User: The target is a bacterial DUF3303 domain-containing protein.

Target sequence: MLFVVLCNAKGGTSKERTERRMTWKAPEGTKLIGEYWLTNEYPNVVQIIEADNVQLMLNAISDWDDFFDISIYPAITAEEGMKNIQEMMK

Starting nanobody, numbered sequentially along the chain: QVQLQESGGGLVQPGGSLRLSCAASGSIFSISGSGWYRQVPGKERELVATIRLGDKTHFADSARGRFTISRGNAKNTVYLQMNNLKPEDTAVYYCWSTTLLLRRRSTWGQGTQVTVSS

The predicted pose of the binder on its target:
């Protein structure tokens, strides 16, 4: 399953967030597909994560609950979306 | 919906101790992260201590070695034990809590005053 993760940093945590990120690894059963650090005020980080189930996603993001307010959105790729549309047109 | 109530603040002499409590009520089954920030008037809030899923903790440099953070029974209360208090620890202390959900659910308390003065 694919997920888009939006992270809004809590104030005063820039050093701590960076230090933890340097050693953090995505948990077993998850795969970090992409991670983008935005120069915007919010969201500060966008991650694209593939995970076997929702519970693994919830566990993976819990490592960051103290530094970020986090929103998780189930997603599909544009390619998958286009394929689904083509199937509907048959 | 989660509601937070802080307690345990007050006036203490330098070198003294205080224990802050943050009691959560409402939809508390999925609380995953909790902690404490503090604010001196005219300054931004700063992180003090956090506790997250699996009882993993983090402390700001100013708190490390002097403060401890723990959860109570039933995991609906978070405690901040503050030892060897200094005048620079004087601030309003806010607890926060978040839920283990797909959407942001951070809630903040209204704050409790801690004053350290001789």
């Amino acid at each position: 399953m694919l997920f888009v993760v939006l992270c809004n940093a809590k104030g005063g945590t820039s050093k701590e967030r960076t230090e933890r990120r340097m050693t953090w690894k995505a948990p077993e059963g998850t795969k970090l597909i992409g991670e983008y650090w935005l120069t915007n005020e919010y969201p500060n980080v966008v991650q694209i994560i593939e995970a076997d189930n929702v519970q693994l996603m919830l566990n993976a993001i819990s490592d960051w609950d103290d530094f970020f307010d986090i929103s998780i959105y189930p997603a599909i790729t544009a390619e998958e979306g286009m394929k689904n549309i083509q199937e509907m047109m048959k | 919906q989660v509601q937070l109530q802080e307690s345990g603040g007050g006036l203490v002499q330098p070198g003294g101790s205080l224990r802050l409590s943050c009691a959560a009520s409402g939809s508390i089954f999925s609380i995953s992260g909790s902690g404490w920030y503090r604010q001196v008037p005219g300054k931004e809030r700063e992180l003090v201590a956090t506790i997250r899923l699996g009882d993993k903790t983090h402390f700001a440099d100013s708190a490390r070695g002097r403060f401890t953070i723990s959860r109570g029974n039933a995991k609906n209360t978070v405690y901040l034990q503050m030892n060897n208090l200094k005048p620079e620890d004087t601030a309003v202390y806010y607890c926060w809590s978040t839920t283990l959900l797909l959407r942001r659910r951070s809630t903040w308390g209204q704050g409790t005053q801690v004053t350290v003065s001789s």

Expert: Every structure and outcome here is computed, and none has experimental confirmation.

User: Where does the S30P variant stand relative to the starting nanobody in binding the target?

Expert: It is predicted to be ahead, so S30P is carried forward. Neither serine nor proline at this CDR1 position has a lasting contact with the target. Elsewhere, binder R104 gains contact with target L58, and binder D61 loses its salt bridge to target K15. Proline restricts the backbone and may steady the loop, but the contacts don't clearly explain the gain.

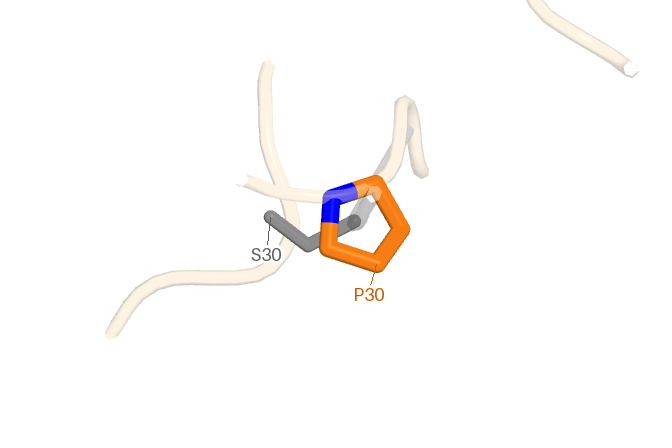
S30P, with no target residue close enough to draw; close-ups show the old side chain in gray, the new one in orange and target residues in blue. Here and below, any dashes link polar atoms that lie close in one sampled model; the text counts only contacts that most of the models share.

User: How does binding shift, if at all, with R105I?

Expert: Predicted binding shifts upward, and R105I joins the running best. In CDR3, the arginine only grazes target D69, while isoleucine brushes D69, I70 and S71 along a target strand. Such light contacts explain little, though a shorter side chain may sit more easily there.

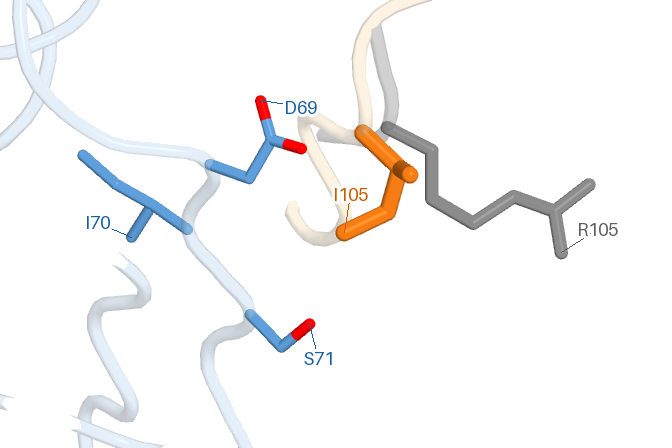
R105I beside target D69, I70 and S71.

User: If we make R104Y, do we lose affinity?

Expert: Yes, predicted affinity falls sharply. R104, in CDR3, forms a salt bridge with target D65, hydrogen bonds to S62 and the L58 backbone, and lies against L58, I61 and D65. Its backbone also pairs with that of target I70. With tyrosine, the model finds no reliable binding arrangement, so there are no new contacts to compare. A neutral ring probably can't replace arginine's flexible reach and positive charge.

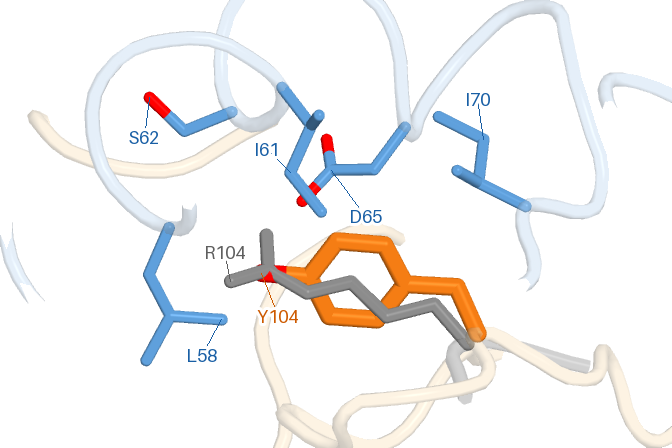
R104Y with target L58, I61, S62, D65 and I70.

User: Where does G33A stand relative to the running best?

Expert: About level in the prediction, so G33 stays. This CDR1 glycine just skims target D65, and alanine rests against it. There seems to be room for a methyl group, but little to gain from placing one beside an acidic residue.

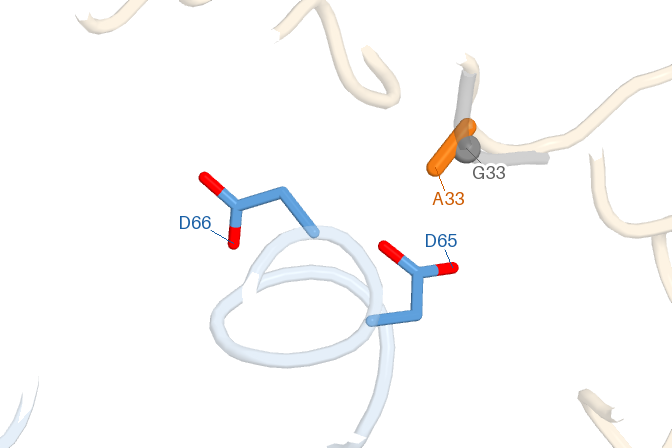
G33A near target D65 and D66.

User: Does binding shift with R104I?

Expert: It shifts far downward in the model, which again cannot place the binder with confidence. Isoleucine might seem to suit target L58 and I61, but it is short, branched and unable to form arginine's salt bridge to target D65 or its side-chain hydrogen bonds. Hydrophobic character alone appears insufficient.

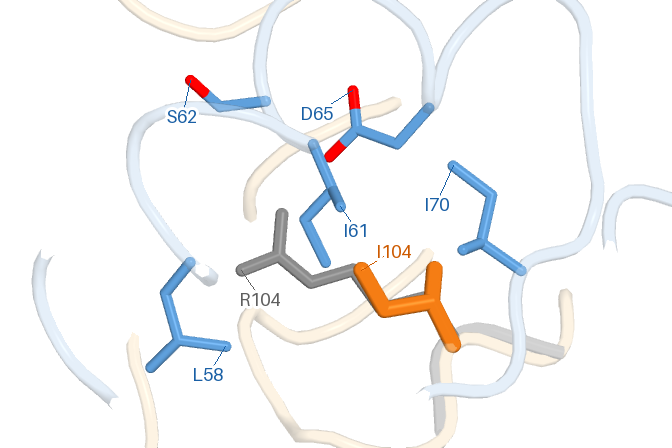
R104I with target L58, I61, S62, D65 and I70.

User: Does I105E cost us affinity?

Expert: No, predicted affinity is roughly kept, and I105 remains. Glutamate brushes target D69, I70 and S71 just as isoleucine does, while binder R103 gains contact and a hydrogen bond with S71. Tolerating an acid this near D69 suggests that the side chain is only loosely engaged.

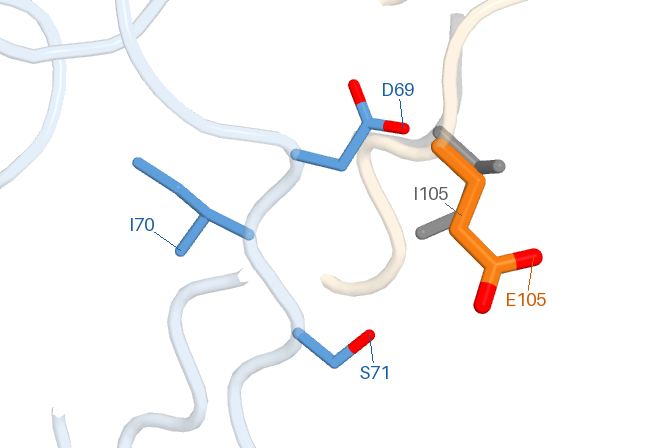
I105E beside target D69, I70 and S71.

User: How does the I105L variant compare with the running best?

Expert: It is predicted to be about level, so it isn't adopted. Leucine makes the same faint contacts with target D69, I70 and S71, and binder R104 now leans on I70. Since isoleucine, leucine and glutamate fare alike, the earlier gain may owe more to removing arginine than to adding a hydrophobic group.

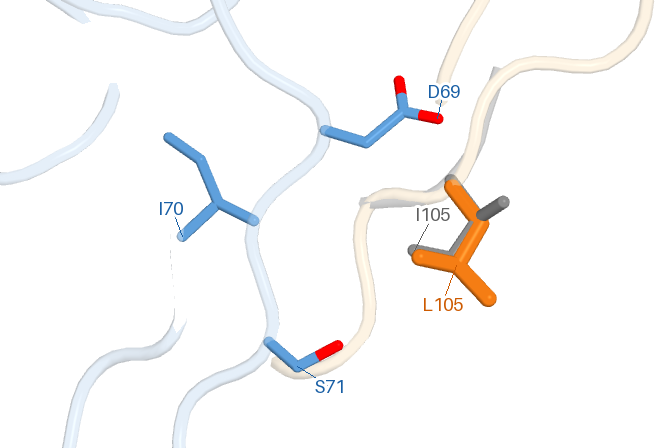
I105L beside target D69, I70 and S71.

User: What happens to binding with L102D?

Expert: Computed binding shifts downward. L102, in CDR3, nestles against target V54, L58 and I72, and its backbone hydrogen bonds to the I72 backbone. Aspartate keeps that bond but loses the side-chain packing. A short, charged group is presumably a poor match for this hydrophobic patch.

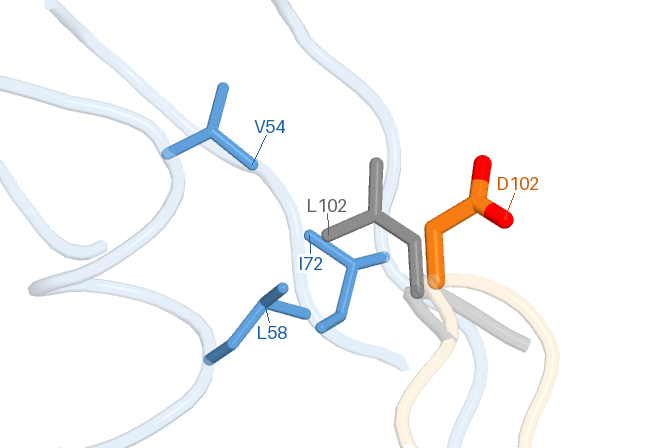
L102D with target V54, L58 and I72.

User: If we make S32N, do we lose affinity?

Expert: No, we are predicted to gain it, and S32N is carried forward with S30P and R105I. In CDR1, serine hydrogen bonds to target D65, whereas asparagine makes only glancing contact. Binder R104 gains packing against target I70 but loses its hydrogen bonds to S62 and the L58 backbone, and binder L102 loses contact with target L58. With so much given up, the contacts don't account for the improvement.

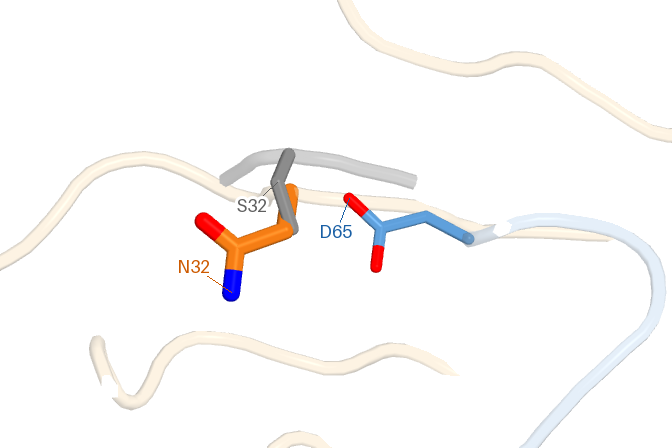
S32N beside target D65.

User: Where does I28T stand against the running best?

Expert: Roughly level in predicted binding, so I28 stays. Neither residue makes a persistent contact from this part of CDR1, which probably explains why a more polar side chain matters so little.

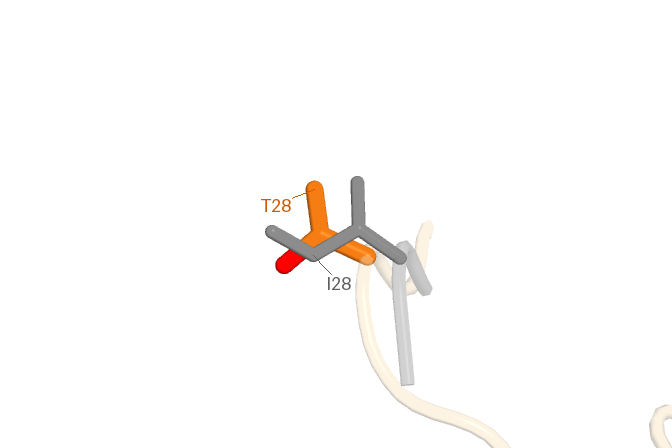
I28T, with no target residue close enough to draw.

User: How does binding shift, if at all, with L101G?

Expert: It shifts downward in the prediction. L101, in CDR3, sits against target L58, while glycine only skims L58 and I61. Binder I105 also loses its packing against target D69. New hydrogen bonds, from the binder's G33 backbone to target D65 and from binder R104 to target S62, don't make up the difference. Removing the leucine probably costs hydrophobic contact and may loosen the loop.

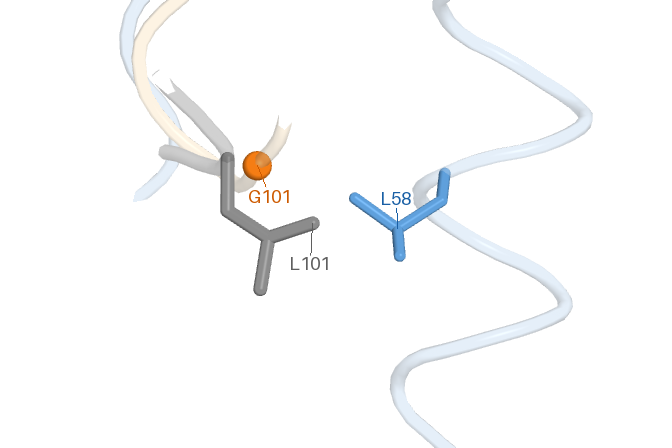
L101G beside target L58.

User: Do we lose affinity with T50H?

Expert: Yes, the predicted loss is large. T50, in CDR2, touches target D66 and hydrogen bonds to it, whereas histidine keeps the contact without the bond. Binder R52 loses its hydrogen bond to the target's D63 backbone, though it also moves away from the like-charged R20. Binder Y37 trades its bond to the target's G11 backbone for contact with K10 and T13, and binder N32 gains a bond to target D65. The bulkier ring seems to disturb a polar network that a small hydroxyl fits.

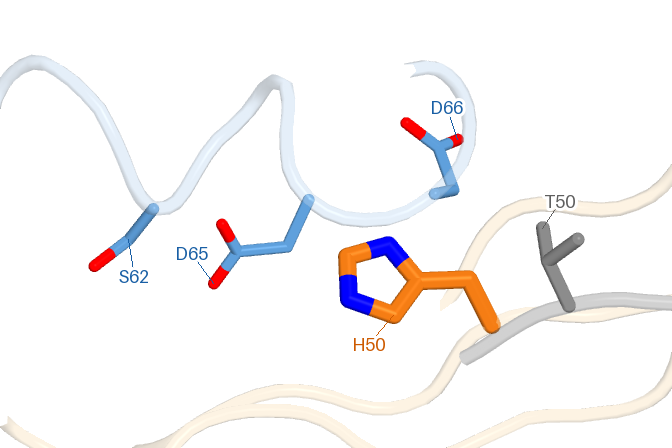
T50H with target S62, D65 and D66.

User: Where does the L101H variant stand relative to the running best?

Expert: Behind it, by the prediction. Histidine has only slight contact with target L58, where leucine fits against it, and a new hydrogen bond from binder N32 to target D65 doesn't compensate. Together with the glycine result, this suggests that the position needs hydrophobic packing, which bulk alone doesn't supply.

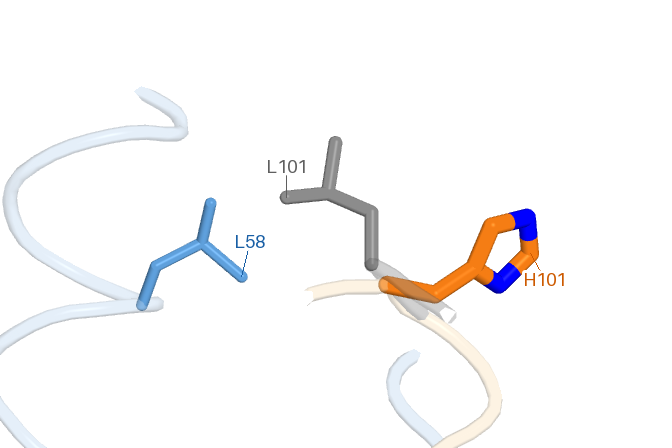
L101H beside target L58.

User: Does W96R shift binding?

Expert: Yes, steeply downward in the model. W96, at the base of CDR3, lies against target K10 and D66. Arginine yields no dependable model of the complex. Although target acids are nearby, it removes a broad aromatic surface and could bring positive charge close to K10, and either might explain the drop.

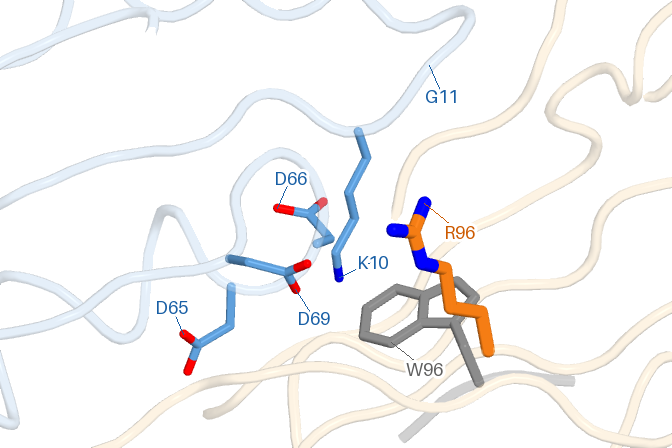
W96R with target K10, G11, D65, D66 and D69.

User: If we make N32D, does affinity fall?

Expert: Yes, it is predicted to fall a long way. Asparagine only brushes target D65, but aspartate presses against it, bringing two negative charges together. Binder R104 also loses contact with target I61. The two side chains are nearly the same shape, so repulsion is the likely cause, which fits both neutral residues doing better here.

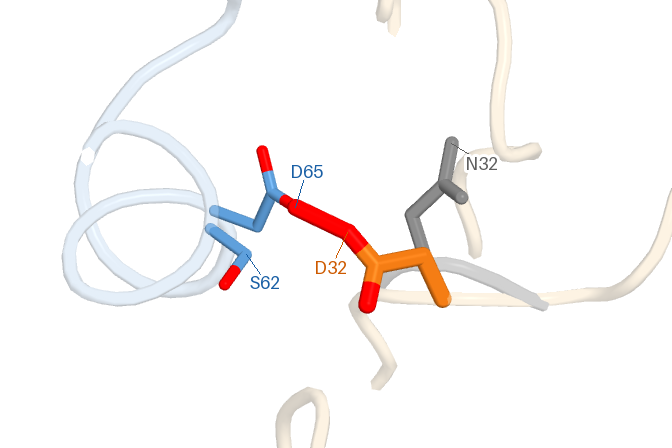
N32D with target S62 and D65.

User: How does W96Y compare with the running best?

Expert: It falls behind in predicted binding. Tyrosine keeps tryptophan's contact with target K10 but swaps the packing against D66 for a hydrogen bond to that residue's backbone. Binder R52 gains contact with target R20, and binder D61 forms a salt bridge with target K15. The loss is milder than with arginine, suggesting that an aromatic ring helps and the larger one fits better.

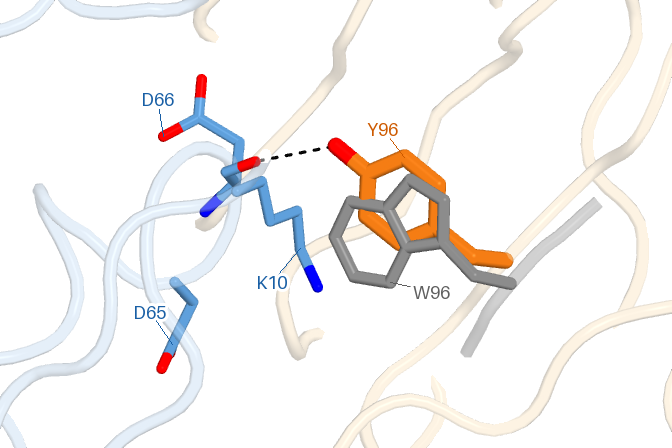
W96Y with target K10, D65 and D66.

User: How does binding shift with R104M?

Expert: Predicted binding drops steeply. Methionine keeps arginine's contacts with target I61 and D65 and the backbone pairing with I70, but loses the D65 salt bridge and the packing against I70. Binder N32 and the G33 backbone gain hydrogen bonds to target D65, and binder D61 pairs with target K15, without rescuing it. Methionine, tyrosine and isoleucine all lack the positive charge, which points to the salt bridge as a key contribution.

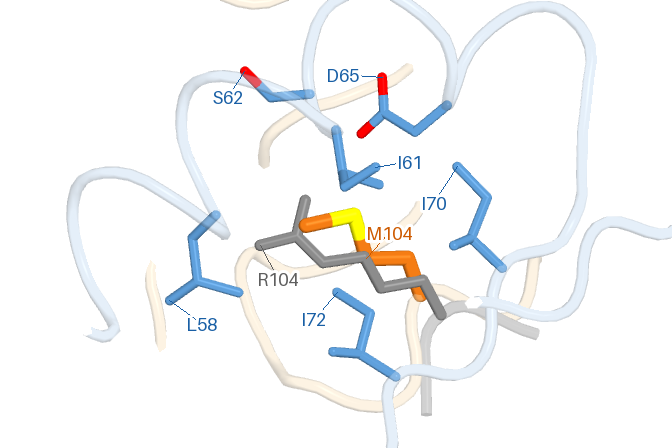
R104M with target L58, I61, S62, D65, I70 and I72.

User: Which design is best overall?

Expert: The one carrying S30P, S32N and R105I. It is predicted to bind far better than the starting nanobody, with moderate confidence in the modelled interface.

Final sequence: QVQLQESGGGLVQPGGSLRLSCAASGSIFPINGSGWYRQVPGKERELVATIRLGDKTHFADSARGRFTISRGNAKNTVYLQMNNLKPEDTAVYYCWSTTLLLRRISTWGQGTQVTVSS

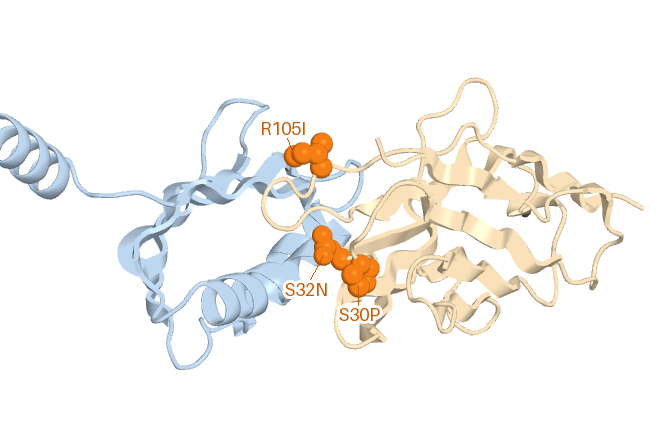
The final complex, with the target in pale blue, the binder in pale orange and side chains that differ from the start as orange spheres.

User: What does this target want from a binder?

Expert: The predictions favor positive and hydrogen-bonding partners for its acidic helical stretch. Binder R104 pairs with target D65, and the small hydroxyl of binder T50 bonds to target D66. Binder R52 and K56 add salt bridges to target D66 and D63, respectively, though neither is varied here.

They also favor leucines at binder positions 101 and 102, against target L58 and I72, and tryptophan at 96, against target K10 and D66. The backbones of binder L102 and R104 pair with the target strand at I72 and I70. At the margins, the model prefers proline at binder position 30 and asparagine at 32, for reasons the contacts leave unclear, and accepts isoleucine, leucine or glutamate at 105.

The changes to avoid, by these predictions, are an acid at binder position 32 or 102, a neutral replacement for R104, a bulky ring at 50, and anything that thins the packing at 96 or 101.